Reading a Helix-Loop-Helix Site: A Minibinder Worked Through Round by Round

One aromatic ring gives this site its character: a phenylalanine in the short loop that joins two helices of the target, where a binder can reach it. The target is a hemerythrin-like domain-containing protein from Pontibacter sp. SGAir0037, and the binder is a minibinder of 63 residues.

Target sequence: MQPEHVNIHHEVVHDTATELVLHNGERWQVDETTIHSMRLLQAILQEHAFFYENRTPEAYQVLGQILQEEMQQVNTHCTLKGEAHDMLHVYLKPFEEDAKLLNGNSLATASTAYERMNDHIQLFDTYFK

Starting binder sequence: NKDLRMMLETMLKVVEIFIRMYEEVAEARGSEESEESEEELEMLKSLYEELEKMYEELEKEEQ

This is the structural model for those sequences.
């Protein structure tokens, strides 16, 4: 059984994207490495929720470090180019910002950032494939 | 079964990350280890070993 071939067209440089949108009503094609990384981020966030004693400043700070490390891997291994690459970064930017908030001194700020990240990671499959 | 293999790999990474998280939080607090914390960490390590075993068995069956 053969895998489906996916071709990414070479596109001209686009203006800097400022909001998350679909590509002509379709999801953006990304590489397999990016998909695996997003599944890992989803799993990390989901499992943290099951360990409610981890709702401490120290636990959120460690979570933030781990999430930033995994996101560094996404950026390092990303082979996407053009519009899909720009859109992935639009998607990841608020996630990266919230990961930094996990390292802060306020438990309330960290908890709120965690919940936003958990909601945001669920949007990946709406916009990317 | 490729989907099962990917799921086990993901679970192994998640459990490993939680083991690291537990150990790093303990270090950051500089606190005494509690019996409850030690038990939770040992449970996670045991789970990791079981998942590794399942992964090895899956690879052998695919050989």
């Amino acid at each position: 059984m053969q895998p489906e071939h996916v071709n990414i067209h070479h596109e001209v440089v686009h203006d800097t994207a400022t909001e998350l949108v679909l590509h002509n009503g379709e999801r953006w094609q990304v590489d397999e490495t990016t998909i695996h990384s997003m599944r890992l981020l989803q799993a990390i966030l989901q499992e943290h929720a099951f360990f409610y004693e981890n709702r401490t400043p120290e636990a959120y700070q460690v979570l933030g470090q781990i999430l930033q490390e995994e996101m560094q891997q996404v950026n390092t291994h990303c082979t996407l180019k053009g519009e899909a690459h720009d859109m992935l970064h639009v998607y990841l930017k608020p996630f990266e910002e919230d990961a930094k908030l996990l390292n802060g001194n306020s438990l309330a700020t960290a908890s709120t950032a965690y919940e936003r990240m958990n909601d945001h990671i669920q949007l990946f499959d709406t916009y990317f494939k | 079964n490729k989907d099962l293999r990917m799921m086990l790999e993901t679970m192994l990474k998640v459990v490993e990350i939680f083991i690291r998280m537990y150990e790093e939080v303990a270090e950051a607090r500089g606190s005494e280890e509690s019996e409850e914390s030690e038990e939770e960490l040992e449970m996670l390590k045991s789970l990791y070993e079981e998942l590794e075993k399942m992964y090895e068995e899956l690879e052998k069956e695919e050989q």

The phenylalanine is Phe51 of the target. On one side of it runs a helix that offers His36, Leu40, Ala43, Ile44, Glu47 and His48; on the other, a helix that offers Glu58, Ala59, Val62, Leu63, Ile66 and Glu69. The site therefore mixes a greasy groove with a rim rich in glutamate. In the starting design, helix 1 of the binder does most of the work. Its Phe18 lies against Phe51, Ile17 and Met21 cover the hydrophobic residues, and Arg20 forms a salt bridge with target Glu69. Helix 2 contributes little, and its Glu40 sits near target Glu53, a residue of like charge.

The verdicts below, like the structures, come from computed interface predictions and not from affinities measured at the bench. Each round is compared with the parent, the best design so far.

1. Round 1 makes a single mutation, M54E, in helix 2 of the binder. It is predicted to be neutral, and the parent stays. Met54 has no lasting contact with the target, and neither does Glu54. Binder Arg29 does settle against target Thr56 in the new model, but this brings no predicted gain. The likely reason for the flat result is that position 54 lies outside the interface, so its chemistry hardly matters to the target.

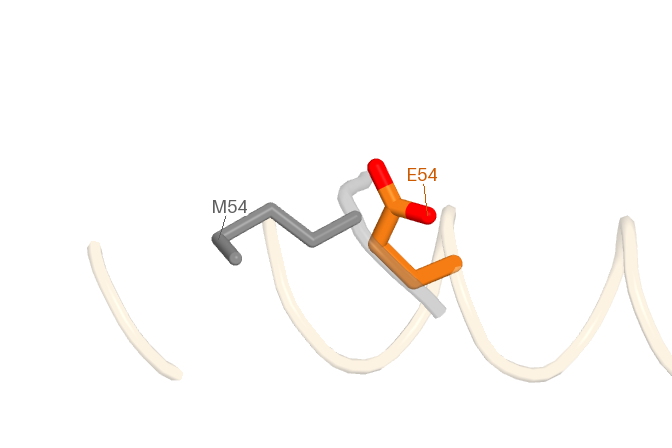
M54E, with the old side chain in gray and the new one in orange; no target residue, which would be blue, is close enough to be drawn. Each close-up shows one of several predicted models, with close polar atoms joined by dashes; the discussion ignores those that don't recur across predictions.

2. Round 2 combines R20G, M21L and L44S. The set is predicted to be deleterious, and the parent is kept. In the parent, Arg20 lies on target Ile66 and pairs with Glu69, Met21 covers Val62, Leu63 and Ile66, and Leu44 in helix 2 only grazes Phe51. The model finds no placement of the mutant that it trusts, so the new contacts cannot be read. Glycine has no side chain with which to keep the charge pairing to Glu69, which may contribute, but the three mutations are not separated.

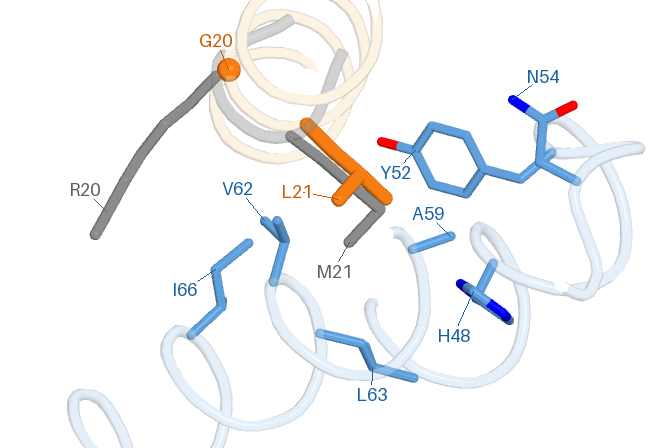
R20G and M21L in helix 1 of the binder, near target His48, Tyr52, Asn54, Ala59, Val62, Leu63 and Ile66.

3. Round 3 combines D3E, A28K and E36K. The calculation favors the set, which becomes the new parent. Residue 3, near the start of helix 1, has no steady contact before or after. Ala28, also idle, becomes a lysine that lies along target Glu58 and Val62. In helix 2, Glu36 gives way to a lysine that rests on Tyr52. Positive charge plausibly suits a rim this rich in glutamate, though the round cannot say which mutation matters most.

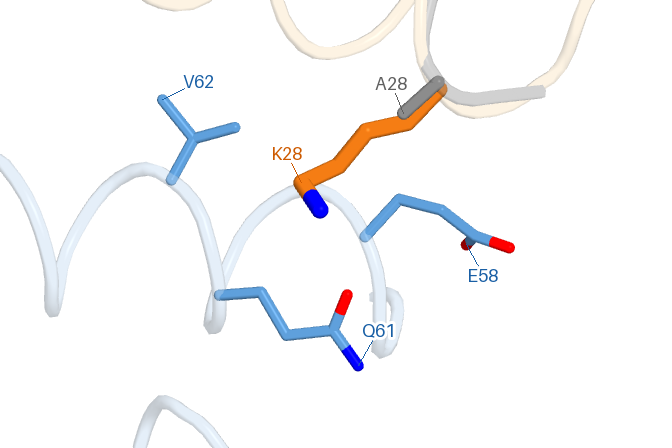
A28K in helix 1 of the binder, with target Glu58, Gln61 and Val62.

4. Round 4 tests K36V alone, and predicted affinity falls. The parent stays. Lys36 reaches Tyr52 of the target, whereas Val36 touches nothing steadily. The rest of the interface also moves: Val14 gains Leu40, while Phe18 loses His48 and Phe51, and Val25 loses Glu58. Valine is shorter than lysine and carries no charge, which probably explains the lost contact with Tyr52.

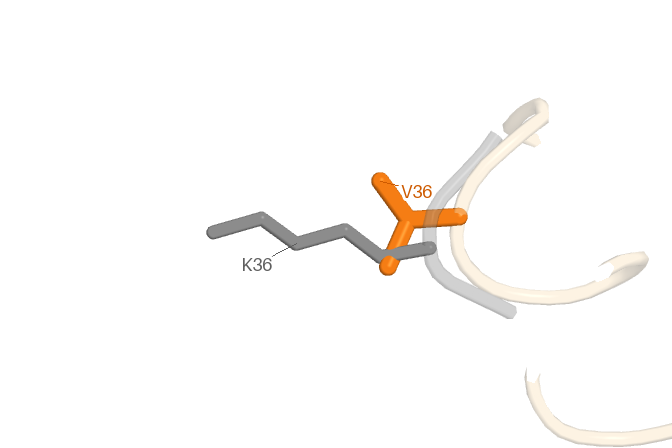
K36V, with the old binder laid onto the new pose; no target residue is close enough to be drawn.

5. Round 5 brings together V14I, F18R and M21P, all in helix 1. The set is predicted to be strongly deleterious, and the parent is unchanged. Before the change, Val14 lightly meets Leu40 and Ala43, Phe18 sits among Ile44, Glu47, His48 and Phe51, and Met21 covers Val62, Leu63 and Ile66. Afterward the model offers no dependable pose. Proline tends to disrupt a helix when placed in its middle, which may account for part of the fall, but the shares of the three cannot be told apart.

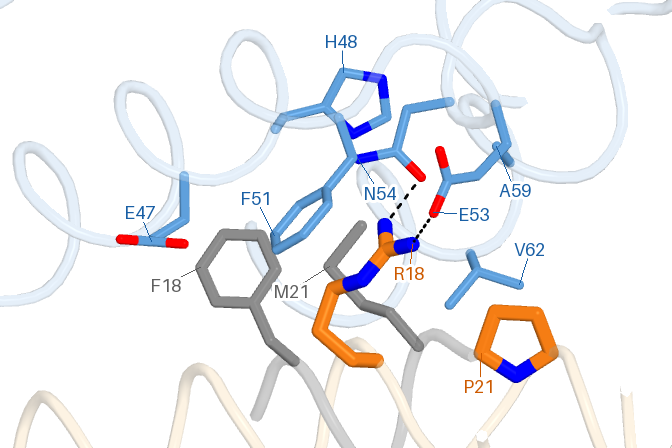
F18R and M21P in the binder, near target Glu47, His48, Phe51, Glu53, Asn54, Ala59 and Val62.

6. Round 6 makes K28R, which is predicted to be neutral. The parent is retained. Both side chains lie against Glu58 and Val62 of the target, and Arg28 adds hydrogen bonds to Gln61 and Gln65. Those extra bonds do not register as a predicted improvement. The two residues share a positive charge and a long chain, and this similarity is the simplest explanation for the even result.

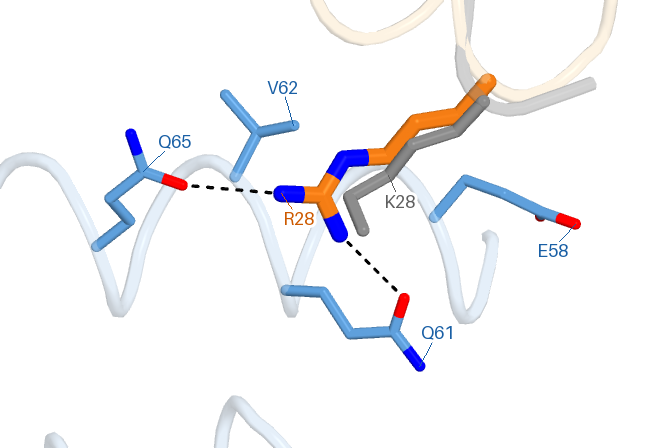
K28R in helix 1 of the binder, with target Glu58, Gln61, Val62 and Gln65.

7. Round 7 makes Y22L in helix 1. The calculation neither favors nor disfavors it, so the parent stays. Tyr22 lies on target Phe51, while Leu22 only brushes Phe51 and Asn54. Elsewhere, Met6 gains His36, and the side chain of Arg29 gains a hydrogen bond to the backbone of Glu53. These gains may offset the loss of the aromatic contact.

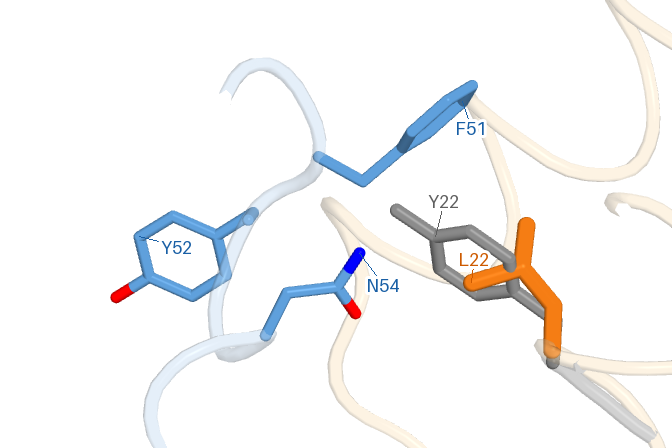
Y22L in the binder, with target Phe51, Tyr52 and Asn54.

8. Round 8 makes S37N in helix 2, and the mutation is predicted to be tolerated, with no real change. The parent carries on. Serine and asparagine each make only marginal contact with target Glu53. Both are small, polar and uncharged, so the site probably sees little difference between them.

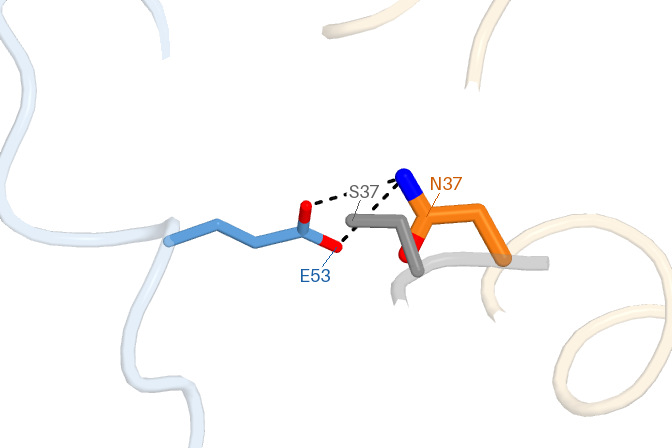
S37N in helix 2 of the binder, beside target Glu53.

9. Round 9 makes M21W in the middle of helix 1. It is predicted to be advantageous, and the mutant becomes the new parent. Met21 covers Val62, Leu63 and Ile66 of the target. Trp21 keeps all three and extends to His48, Phe51, Asn54 and Ala59, while its side chain also hydrogen-bonds to the backbone of Ala59. Met6 gains His36, and the side chain of Tyr22 gains a hydrogen bond to the backbone of Tyr52. A large aromatic surface spanning both helices and the loop is the likely source of the gain.

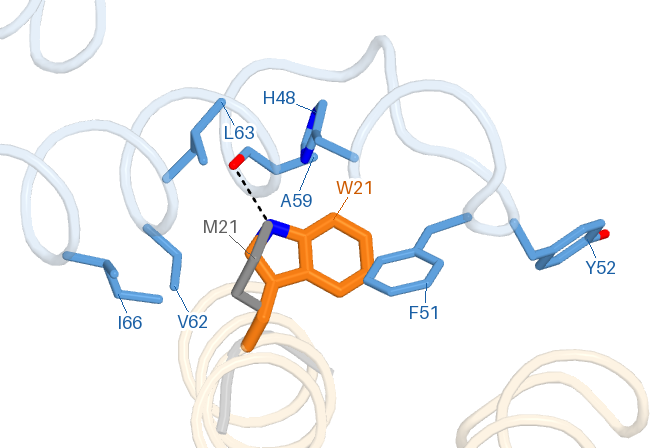
M21W in the binder, with target His48, Phe51, Tyr52, Ala59, Val62, Leu63 and Ile66.

10. Round 10 combines I17R, Y22F and E24Q. Predicted affinity falls sharply, and the parent holds. Ile17 lies between Ile44 and Ile66 of the target, Tyr22 touches Phe51 and bonds to the backbone of Tyr52, and Glu24 rests on Val62. The mutant has no reliable modelled pose. A charged arginine is a poor match for two isoleucines, which may weigh heavily here, although Y22F and E24Q are not tested apart from it.

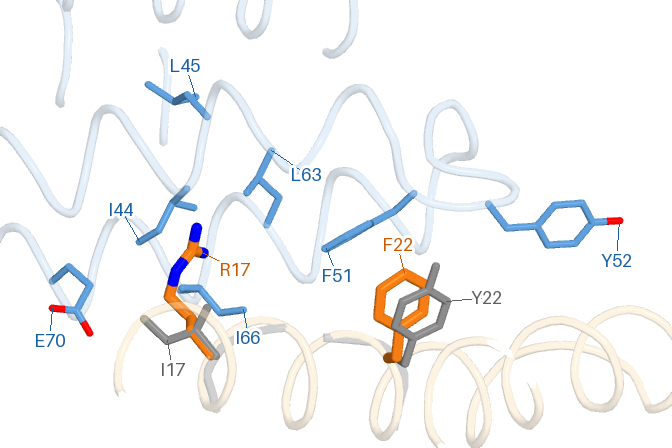
I17R and Y22F, with the variant laid onto the earlier design's pose, near target Ile44, Leu45, Phe51, Tyr52, Leu63, Ile66 and Glu70.

11. Round 11 combines F18W, V25T and S34D. The set is strongly disfavored by the calculation, leaving the parent in place. Phe18 contacts Ile44, Glu47 and Phe51 of the target, Val25 contacts Glu58 and Val62, and Ser34, in the loop between the binder's helices, just reaches Tyr52. None of the replacements can be placed with confidence. Tryptophan is bulkier than phenylalanine and may not fit the same space, but the round does not isolate it.

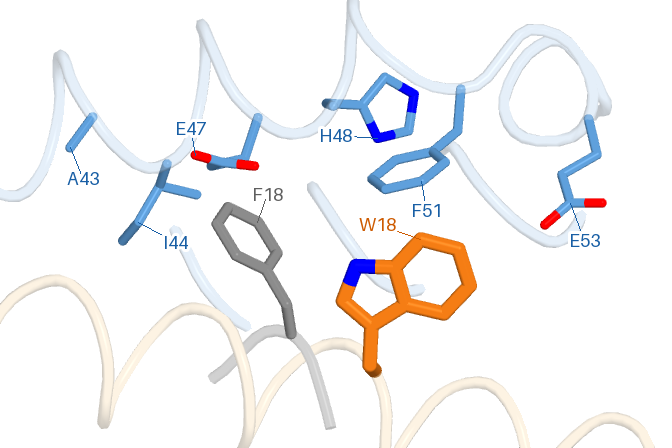
F18W in helix 1 of the binder, near target Ala43, Ile44, Glu47, His48, Phe51 and Glu53.

12. Round 12 combines R20Y, K28T and K36R. It is predicted to be severely damaging, and the parent stays. Arg20 gives up Ile66 and its salt bridge with Glu69, since Tyr20 finds no steady partner; Thr28 likewise loses Glu58 and Val62. Arg36 trades Tyr52 for Thr56 and a side-chain hydrogen bond to the backbone of Asn54. The whole binder shifts: Val14 gains Ile44 and Glu47 and Phe18 gains Ile66, while Met6 loses His36, Ile17 loses Ile44 and Phe18 loses Phe51. Losing two positive charges from an acidic rim may be part of the cause, with the shares unresolved.

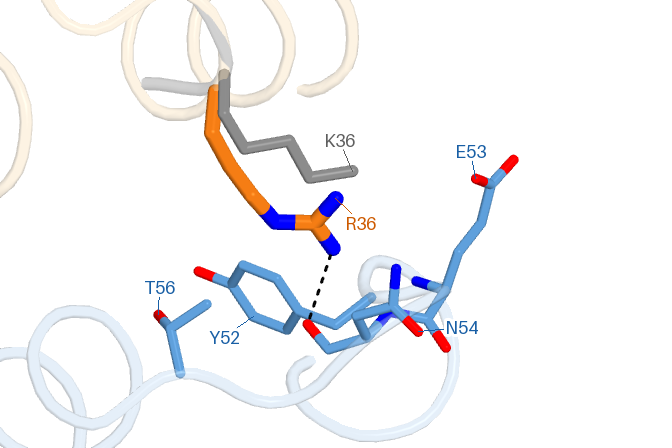
K36R, with the old binder laid onto the new pose, near target Tyr52, Glu53, Asn54 and Thr56.

13. Round 13 makes I17A alone, and it is predicted to be strongly deleterious. The parent is kept. Ile17 fills the space beside Ile44 and Ile66 of the target; with Ala17, the model no longer gives a trustworthy pose. Alanine is still nonpolar but much smaller, so the lost bulk is the probable cause.

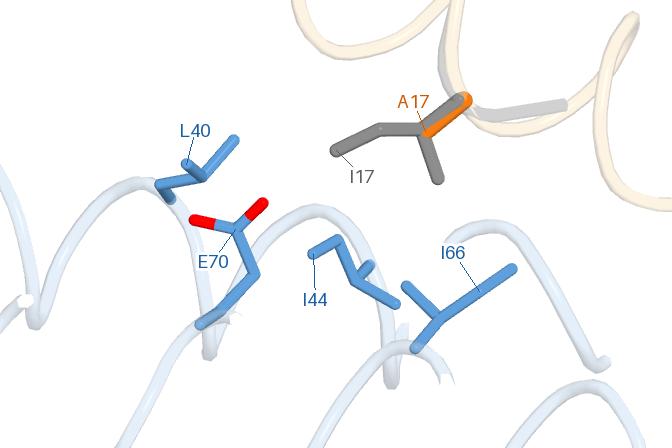
I17A, with the variant laid onto the earlier design's pose, near target Leu40, Ile44, Ile66 and Glu70.

14. Round 14 makes Y22Q, and predicted affinity rises. The mutant is the new parent. Tyr22 lies on Phe51 and bonds to the backbone of Tyr52; Gln22 merely skims Phe51. In exchange, binder Glu40 in helix 2 now lies against both Phe51 and Tyr52. The smaller side chain may make room for Glu40, but leucine, also smaller, brings no such contact in round 7, where residue 21 is still methionine. The contacts explain this gain only in part.

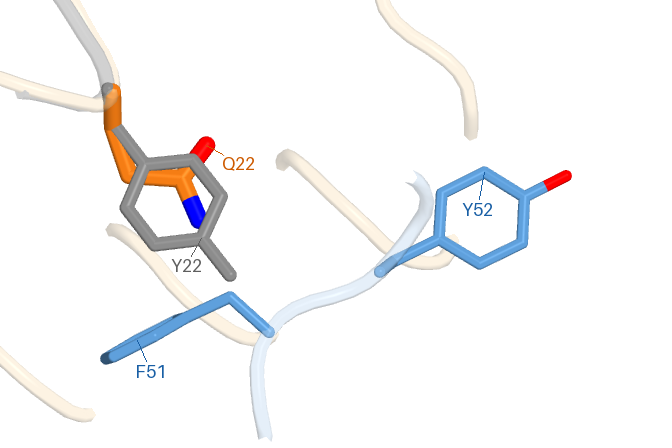
Y22Q in helix 1 of the binder, with target Phe51 and Tyr52.

15. Round 15 makes V14T alone. The calculation disfavors it strongly, and the parent remains. Val14 makes only light contact with Leu40, Ala43 and Glu47 of the target, and no firm pose is found for Thr14. The two side chains are close in size, so the added polarity beside Leu40 and Ala43 is the likelier problem. Even so, such slight contacts do not fully account for so large a drop.

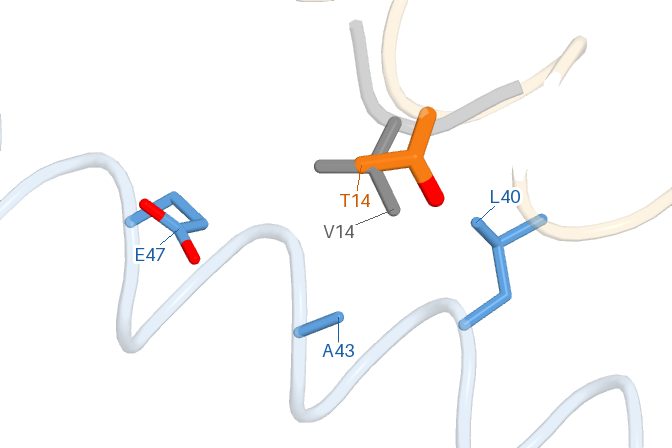
V14T in helix 1 of the binder, with target Leu40, Ala43 and Glu47.

16. Round 16 combines V14I, K28Y and K36F. The set is predicted to be highly deleterious, so the parent continues. Val14 again makes light contact with Leu40, Ala43 and Glu47, Lys28 lies on Glu58 and Val62, and Lys36 lies on Tyr52. The mutant yields no pose worth interpreting. Two lysines vanish at once from a glutamate-rich rim, which may matter, though V14I could also contribute.

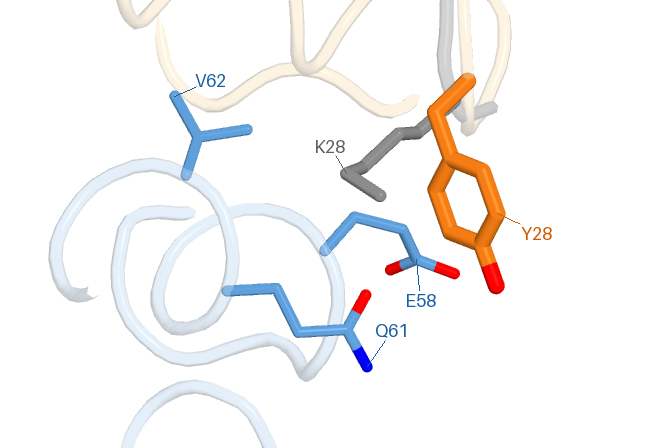
K28Y, with the variant laid onto the earlier design's pose, near target Glu58, Gln61 and Val62.

17. Round 17 makes R29K alone, near the end of helix 1. Predicted affinity falls steeply, and the parent is unchanged. Arg29 forms a salt bridge with target Glu53, hydrogen-bonds to that residue's backbone and to Thr56, and lies on Glu58. Lys29 holds none of these steadily. Lysine keeps the charge but has fewer hydrogen-bonding groups, which may weaken its grip on the loop.

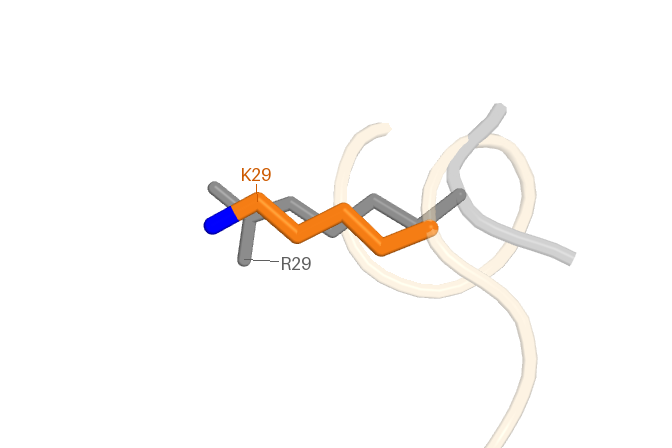
R29K, with the old binder laid onto the new pose; no target residue is close enough to be drawn.

18. Round 18 repeats R29K and adds T10V and L47R. Together they are predicted to be neutral, and the parent stands. Lys29 now keeps the salt bridge with Glu53 and the contact with Glu58, but not the hydrogen bonds. Val10 lies on His36, Arg39 and Leu40, where Thr10 barely meets Leu40, and binder Arg47 pairs with target Glu47. Met6 gains Ile35, and Val14 packs more firmly on Ala43 and Glu47. The added contacts may compensate for the arginine, but the round does not show which of them does so.

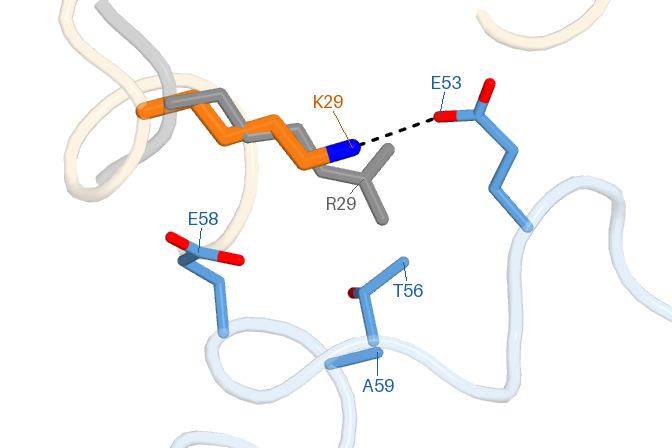
R29K in the binder, with target Glu53, Thr56, Glu58 and Ala59.

The overall best is therefore the design from round 14, which carries D3E, M21W, Y22Q, A28K and E36K. Its predicted affinity is far better than that of the starting design.

Final binder sequence: NKELRMMLETMLKVVEIFIRWQEEVAEKRGSEESEKSEEELEMLKSLYEELEKMYEELEKEEQ

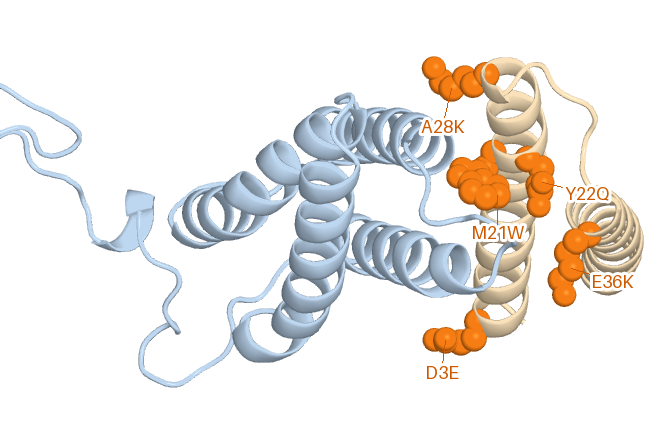
The whole final complex, with the target in pale blue, the binder in pale orange, and the side chains that differ from the start as orange spheres.

What this target wants, as far as the predictions go, is a greasy, well-filled helix 1 with positive charge around it. At position 21 they favor a large aromatic: tryptophan improves on methionine by itself and reaches both target helices and the loop. Position 17 needs a bulky nonpolar side chain between Ile44 and Ile66, since alanine alone is heavily penalized. Position 14 favors valine over threonine; isoleucine appears only in combinations that fail, so it remains unjudged. Phenylalanine at 18 sits at the center of the contacts, but its replacements are never tested alone.

Around the rim, the predictions favor long, positively charged side chains. Lysine and arginine are interchangeable at 28, and lysine is preferred to valine at 36. Arginine at 20 pairs with Glu69, and both sets that remove it do worse, though always alongside other changes. At 29 arginine is the safer choice: lysine alone is strongly disfavored, yet it is tolerated together with T10V and L47R. Position 22 does not need its aromatic ring, and glutamine is preferred there once tryptophan occupies 21. Positions 37 and 54 tolerate the changes tried.

The things to avoid are lost bulk at 17, added polarity at 14, and an uncharged, shorter residue at 36. Proline within helix 1 and arginine at 17 or 18 are also poor bets, though the evidence against them comes only from combined mutations.